How does a small protein hold on to a surface that is mostly greasy but dotted with charge? The target, an ArsR/SmtB family transcription factor from Acidithiobacillus, presents helices rich in leucine, valine and phenylalanine, interspersed with arginine and glutamate. A binder must cover the nonpolar side chains while leaving the charged ones access to water or a partner. All structures and outcomes here are unverified predictions from a structural model, not measurements.

The target sequence is: MAEEEAQIARFARVFEVLGNRTRLRILRALAREELCVCDVAQVLDLSIAGASHQLRALHDRGWLHMRNDGKMVYYRLSPDALRQVLQEGRIFLEEGIAS

The starting design, a 94-residue minibinder, is: SEPTLEDVEDFQLKLLIVLKLNFKLKNSKDREERRRIEREFREIFRELLPDYPDEEVERFFESFKRADLREIYEKFMERLREENPELYERVMGR

Modelled complex:
Amino acid sequence: MAEEEAQIARFARVFEVLGNRTRLRILRALAREELCVCDVAQVLDLSIAGASHQLRALHDRGWLHMRNDGKMVYYRLSPDALRQVLQEGRIFLEEGIAS
Amino acid sequence: SEPTLEDVEDFQLKLLIVLKLNFKLKNSKDREERRRIEREFREIFRELLPDYPDEEVERFFESFKRADLREIYEKFMERLREENPELYERVMGR
């Protein structure tokens, strides 16, 4: 029960971002360079508020590092998040749901 | 070497294909079709665990194959069709 729920949660986390087109596009843009909210909004044709919401959510989930230079908030992709997602996916393959 | 987003995207695609192949295997009755599905399933499963000894990969594969993941697969594919139709089509086209 608790172990099965943990395995399902690992699976859900692995697909949580990449299974959403907008979030994947944000991550792809940030894989190339550090960007502020305005740049992300422009590149993805989102409102500033929409881009800010998505970036904050991704940051809170550990996908992004945030830097504030006093005037702008910049985001960049976290390499640790990429390693964690791969590790969780491999654990899912090793353990399965019912193991 | 640090993983890239491309590495994660590739891993995700293969994992979804493995889930699709497991789903097809569970629903297939034709012996030759089952052999083809299982062969592709094993091959891709091995690609997901490239740093593991073949013996361990085979053990994990047999255990994973026994799991009934059809409901989880169907729920995620339904969601994926809505939220990332491009990825959905890549999985279904494979």
């Amino acid at each position: 029960m608790a172990e099965e729920e943990a395995q399902i949660a690992r699976f859900a986390r692995v697909f949580e971002v990449l299974g959403n087109r907008t979030r994947l596009r944000i991550l792809r843009a940030l894989a190339r360079e550090e960007l502020c909210v305005c740049d992300v909004a422009q590149v993805l044709d989102l409102s500033i508020a929409g881009a800010s919401h998505q970036l904050r959510a991704l940051h809170d989930r550990g996908w992004l590092h945030m830097r504030n230079d006093g005037k702008m908030v910049y985001y960049r992709l976290s390499p640790d998040a990429l390693r964690q997602v791969l590790q969780e996916g491999r654990i899912f393959l090793e353990e399965g749901i019912a193991s | 070497s640090e993983p890239t987003l491309e590495d994660v995207e590739d891993f995700q695609l293969k994992l979804l294909i493995v889930l699709k192949l497991n789903f097809k295997l569970k629903n297939s009755k034709d012996r030759e079709e089952r052999r083809r599905i299982e062969r592709e399933f094993r091959e891709i499963f091995r690609e997901l665990l490239p740093d593991y000894p073949d013996e361990e990969v085979e053990r994990f594969f047999e255990s994973f194959k026994r799991a009934d993941l059809r409901e989880i697969y169907e729920k995620f594919m339904e969601r994926l069709r809505e939220e990332n139709p491009e990825l959905y089509e890549r999985v279904m086209g494979r």

Each round makes its substitutions in the running best binder and is compared with it.

## Round 1

Would the binder bind better or worse after D7P/Y52R? Far worse, the model predicts, with no reliable pose. Asp7, in helix 1, only grazes target Leu86, but proline there could disrupt the helix. Arginine removes the loop residue Tyr52's ring and its hydrogen bond to target Glu94. Either could be responsible, and the starting design stays.

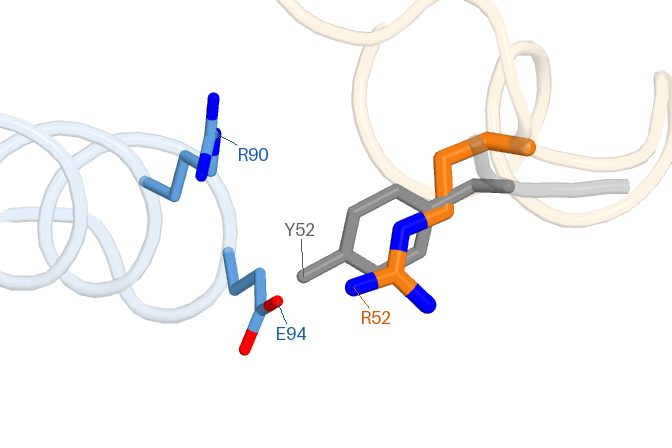
Y52R laid onto the earlier pose near target Arg90 and Glu94, with the old side chain gray, the new one orange and target residues blue. In every panel, a dashed line is a polar contact in that particular model; the discussion ignores those that don't recur across predictions.

## Round 2

How would F60Y/F76Y change engagement with the target? It is predicted to strengthen it, and both substitutions carry forward. Each ring gains a hydroxyl and keeps its neighbors: target Glu94 for position 60 in helix 3, and target Phe11, Ala12 and Phe15 for position 76 in helix 4. Target Phe15 trades contact with binder Gln12 and Leu15 for Leu80. These shifts do not clearly explain the gain.

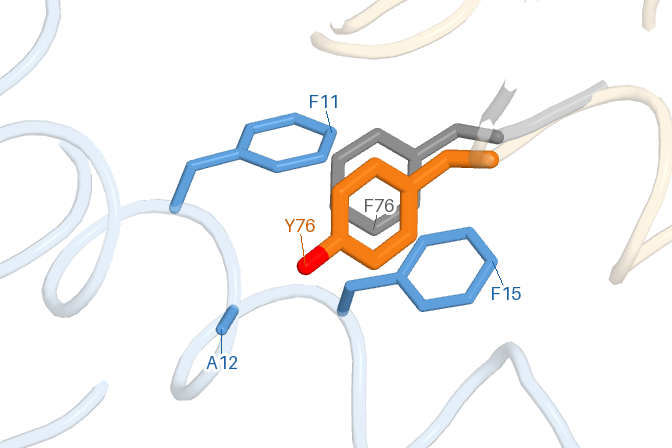
F76Y beside target Phe11, Ala12 and Phe15.

## Round 3

Does the Y60N/Y76I variant bind more tightly or more loosely than the running best? More loosely, by prediction, so it is dropped. Asn60 still touches target Glu94, but binder Glu56 now sits near that like charge, which may repel it. Ile76 no longer reaches target Ala12, and binder Leu80 leaves target Phe15.

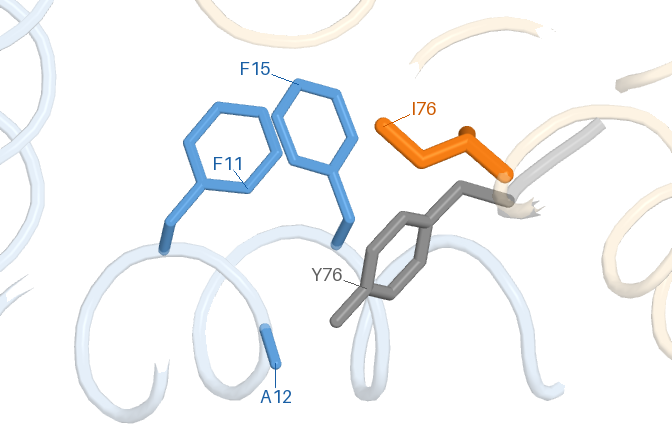
Y76I beside target Phe11, Ala12 and Phe15.

## Round 4

Does D7E/Y76F leave binding better or worse? Much worse in the model, and it is discarded. Glu7 makes no lasting contact. Phe76 moves from target Phe11 and Ala12 toward Leu18, keeping Phe15, and binder Glu2 loses its salt bridge to target Arg83. Such scattered changes suggest a shifted pose, without revealing the cause.

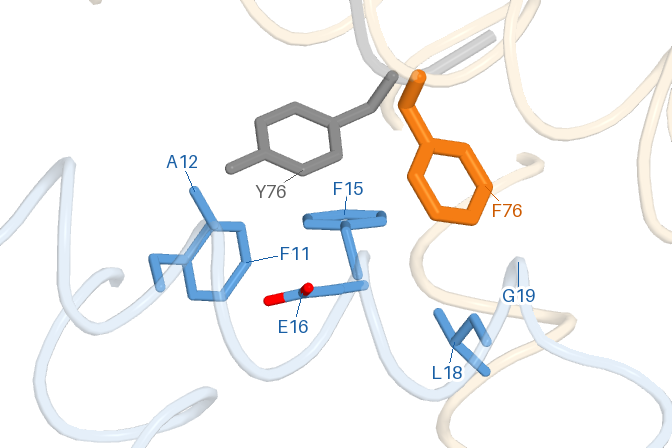
Y76F with target Phe11, Ala12, Phe15, Glu16, Leu18 and Gly19.

## Round 5

Would binding improve or suffer after Q12I/Y76F? Neither; it should be similar, and the running best stands. Ile12, in helix 1, lies against target Val14 and Leu18, as glutamine does. Phe76 keeps all of tyrosine's partners this time, so losing the hydroxyl seems insufficient to explain round 4.

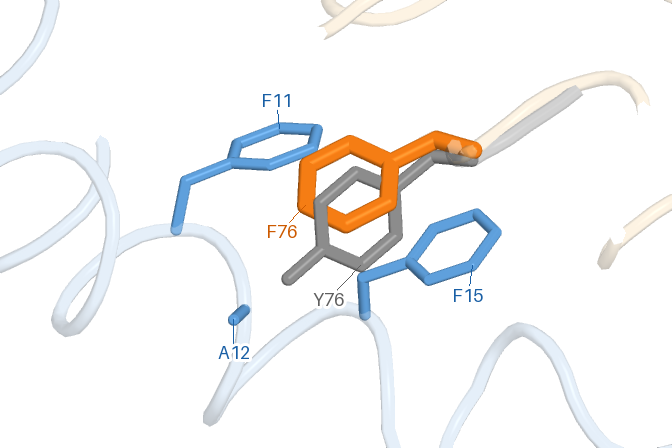
Y76F near target Phe11, Ala12 and Phe15.

## Round 6

What does Q12V/S63N do to engagement? The model strengthens it, making this the running best. Val12 adds target Val17 to Val14 and Leu18. Nearby, binder Val8 gains target Val17 and Val85, and binder Glu9 gains target Leu18. A compact nonpolar side chain may let helix 1 settle closer. Position 63, in helix 3, has no stable contact before or after, though its contribution cannot be excluded.

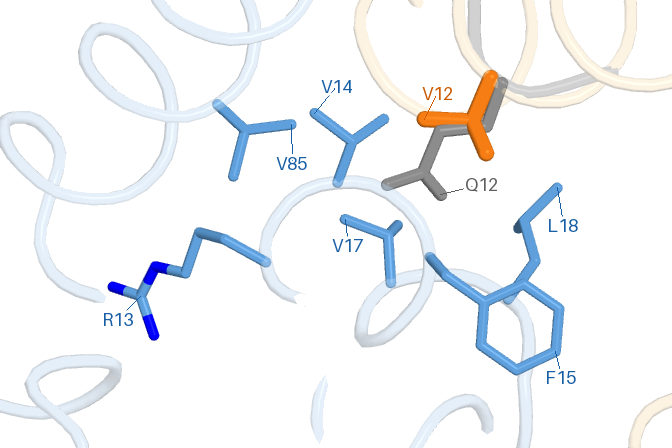
Q12V among target Arg13, Val14, Phe15, Val17, Leu18 and Val85.

## Round 7

Is the hold tighter or looser with Y60F/I72T? Looser, according to the prediction, so neither is kept. Phe60 still rests on target Glu94. Ile72, in helix 4, touches target Ile8, Phe11 and Ile97, whereas the smaller, polar threonine retains only Ile8. Binder Val8 and Val12 also lose target Val17. Thinner nonpolar packing is a plausible cause.

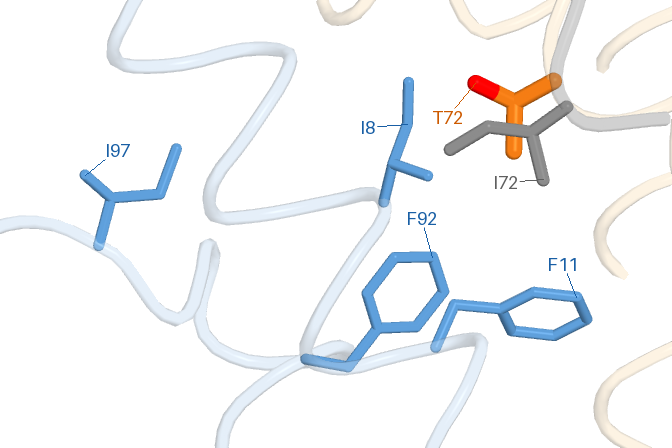
I72T with target Ile8, Phe11, Phe92 and Ile97.

## Round 8

Does K20R/I44T leave the binder better or worse off? Predicted binding looks about equal, and nothing carries forward. Neither position 20 in helix 1 nor position 44 in helix 2 steadily touches the target, before or after, which probably explains the indifference.

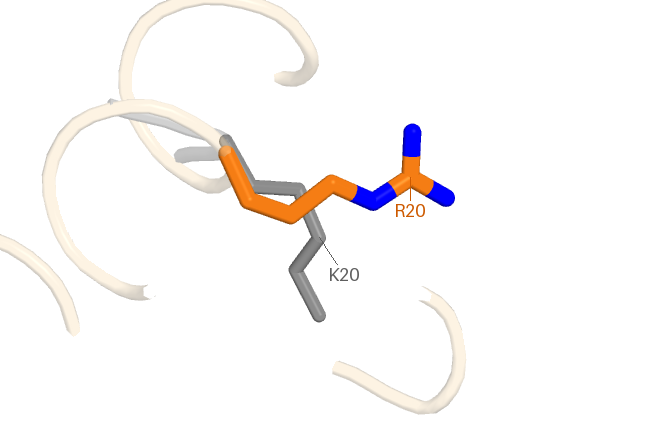
K20R, with no target residue close enough to draw.

## Round 9

Would the binder fare better or worse after L5M/Y76F? Neither, the model suggests, so the running best stays. Methionine, flexible and nonpolar, takes over leucine's helix 1 contacts with target Leu27, Arg28 and Ala31. Phe76 again preserves tyrosine's contacts.

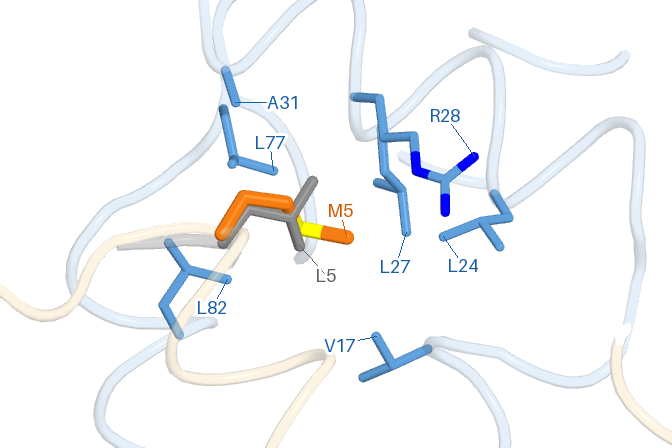
L5M among target Val17, Leu24, Leu27, Arg28, Ala31, Leu77 and Leu82.

## Round 10

How would P3Y/Y76I alter engagement? It is expected to weaken it, and is set aside. Pro3, just before helix 1, nestles against target Leu82, Arg83 and Leu86. The bulkier tyrosine misses Leu82, and binder Glu2's salt bridge disappears. Ile76 again loses target Ala12. Both variants containing it fare worse, but neither isolates it.

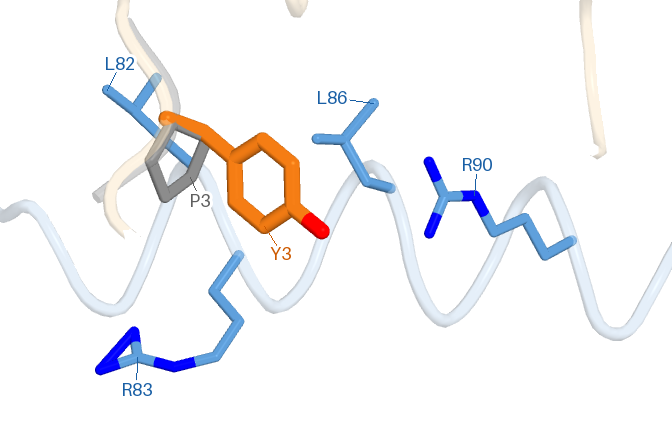
P3Y near target Leu82, Arg83, Leu86 and Arg90.

## Round 11

Does the E9D/I72F variant bind more tightly or more loosely? The prediction is more loosely, so it is not adopted. The shorter Asp9 keeps helix 1's salt bridge with target Arg28 but gives up packing on Leu18 and Leu24. Phe72 retains target Ile8 and Phe11 but, like threonine, loses Ile97, hinting that shape matters here. Binder Val8 and Val12 again lose target Val17.

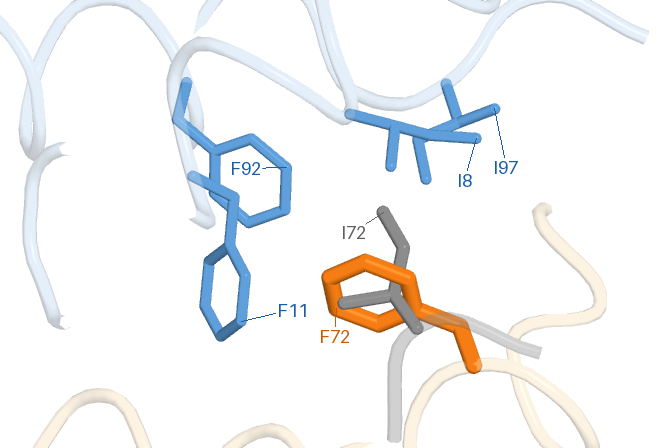
I72F with target Ile8, Phe11, Phe92 and Ile97.

## Round 12

Does D7E/G93S help or hurt? Neither; computed binding is about equal, and the running best remains. Position 7 and position 93, in helix 5, stay without lasting target contacts. Both substitutions from round 4 have now been tolerated in other variants, so that loss may reflect their combination or the design they were made in.

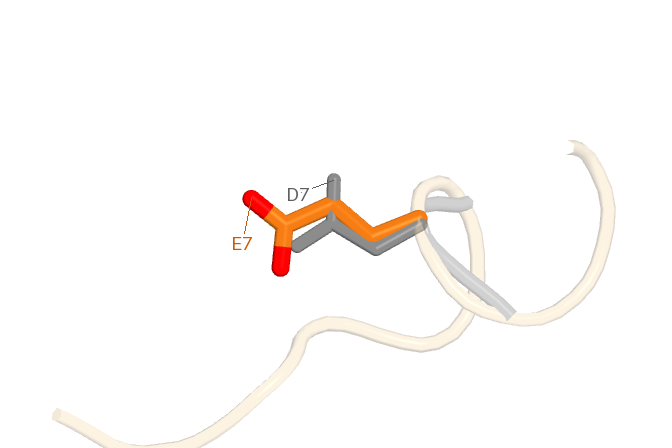
D7E, with no target residue near enough to show.

## Round 13

Would binding be better or worse after A67S/L87V? Better, the model says, and both carry forward. Ser67, in the loop after helix 3, keeps alanine's packing on target Ile97 and adds a hydrogen bond to its backbone. Binder Asn63 now bonds to target Glu94's backbone, and binder Phe64 reaches target Gly96. Val87, in helix 5, touches target Leu18 as leucine does. Securing the target's tail may explain the gain, though the substitutions are not tested separately.

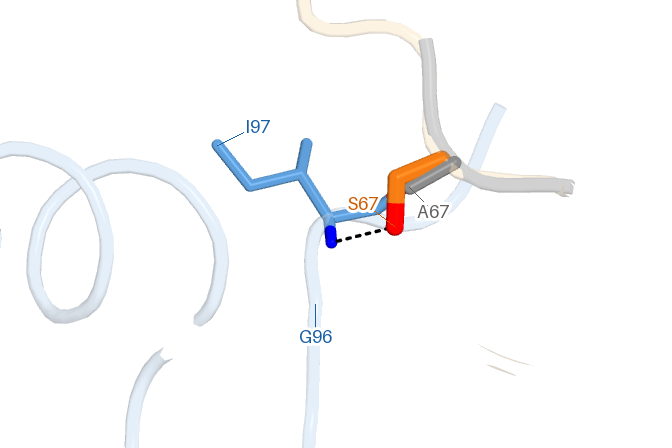
A67S beside target Gly96 and Ile97.

## Round 14

What happens to engagement with V8I/E83L? It is predicted to stay much the same, so neither is retained. Ile8, in helix 1, keeps valine's contacts with target Val17, Leu82 and Val85 but loses Leu86. Leu83, in helix 4, forfeits glutamate's hydrogen bond to target Asn20. Its bond to target Arg21 survives, being between backbones.

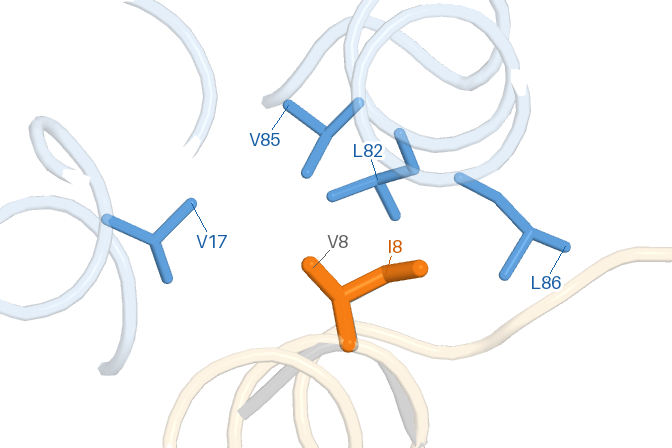
V8I among target Val17, Leu82, Val85 and Leu86.

## Round 15

Does E32K/Y60M tighten or loosen the hold? Neither; modelled binding is comparable, and the running best stands. Position 32, in helix 2, stays clear of the target. Met60 replaces the ring against target Glu94, while binder Tyr52 and Asn63 lose their hydrogen bonds to that residue. Binder Glu56 approaches it as in round 3, so that repulsion alone seems tolerable.

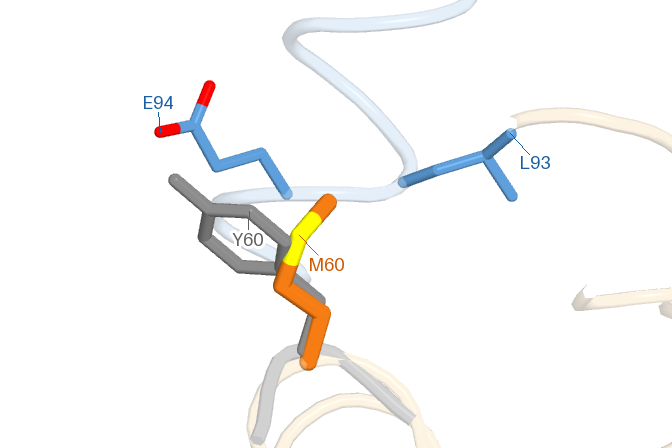
Y60M near target Leu93 and Glu94.

## Round 16

Does E2K/Y76A leave binding better or worse? About equal in the prediction, so it is not carried forward. Lys2, in the opening loop, gives up the salt bridge and only brushes target Pro79 and Arg83. Ala76 touches target Phe11 and Phe15 but not Ala12. Losing that bridge or the Ala12 contact therefore seems a poor explanation for earlier declines.

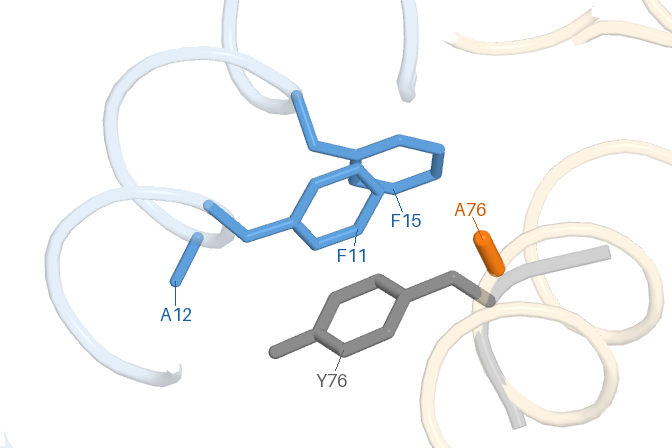
Y76A beside target Phe11, Ala12 and Phe15.

## What does this target want?

The best design comes from round 13 and combines Q12V/F60Y/S63N/A67S/F76Y/L87V. It is predicted to bind far better than the start, with a confidently modelled interface.

Its sequence is: SEPTLEDVEDFVLKLLIVLKLNFKLKNSKDREERRRIEREFREIFRELLPDYPDEEVERYFENFKRSDLREIYEKYMERLREENPEVYERVMGR

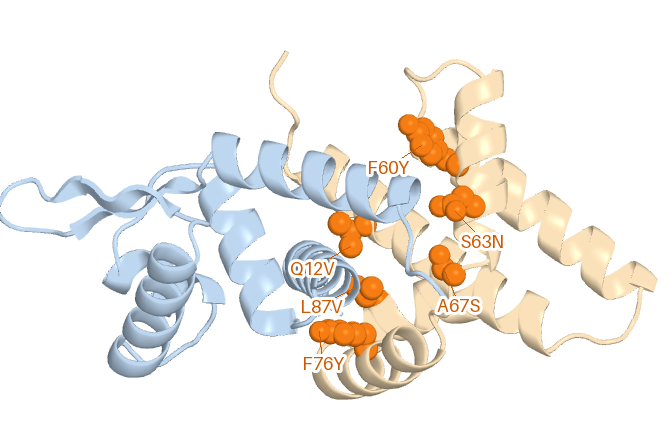
The final complex, with the target pale blue, the binder pale orange and side chains that differ from the start as orange spheres.

The predictions favor a nonpolar face on binder helix 1: Leu5, Val8, Phe11, a compact Val12, Leu15 and Leu16. Together these cover target Phe11, Val14, Phe15, Val17, Leu18, Leu27, Leu86 and Leu93. Binder Glu9 suits the edge, long enough both to pack and to pair with target Arg28, and Pro3 fits against target Leu82.

At the target's tail, the predictions favor backbone hydrogen bonds from small polar side chains, binder Asn63 and Ser67, with Ile72 bridging target Ile8, Phe11 and Ile97. Binder positions 60 and 76 are tyrosines in the best design, but methionine at 60 and phenylalanine or alanine at 76 can be tolerated.

The model argues for caution with proline inside helix 1, arginine at 52, tyrosine at 3, aspartate at 9, asparagine or phenylalanine at 60, threonine or phenylalanine at 72, and isoleucine at 76, though each is tested only alongside another substitution. The recurring warning is lost nonpolar packing, especially where helix 1 meets target Val14 and Val17.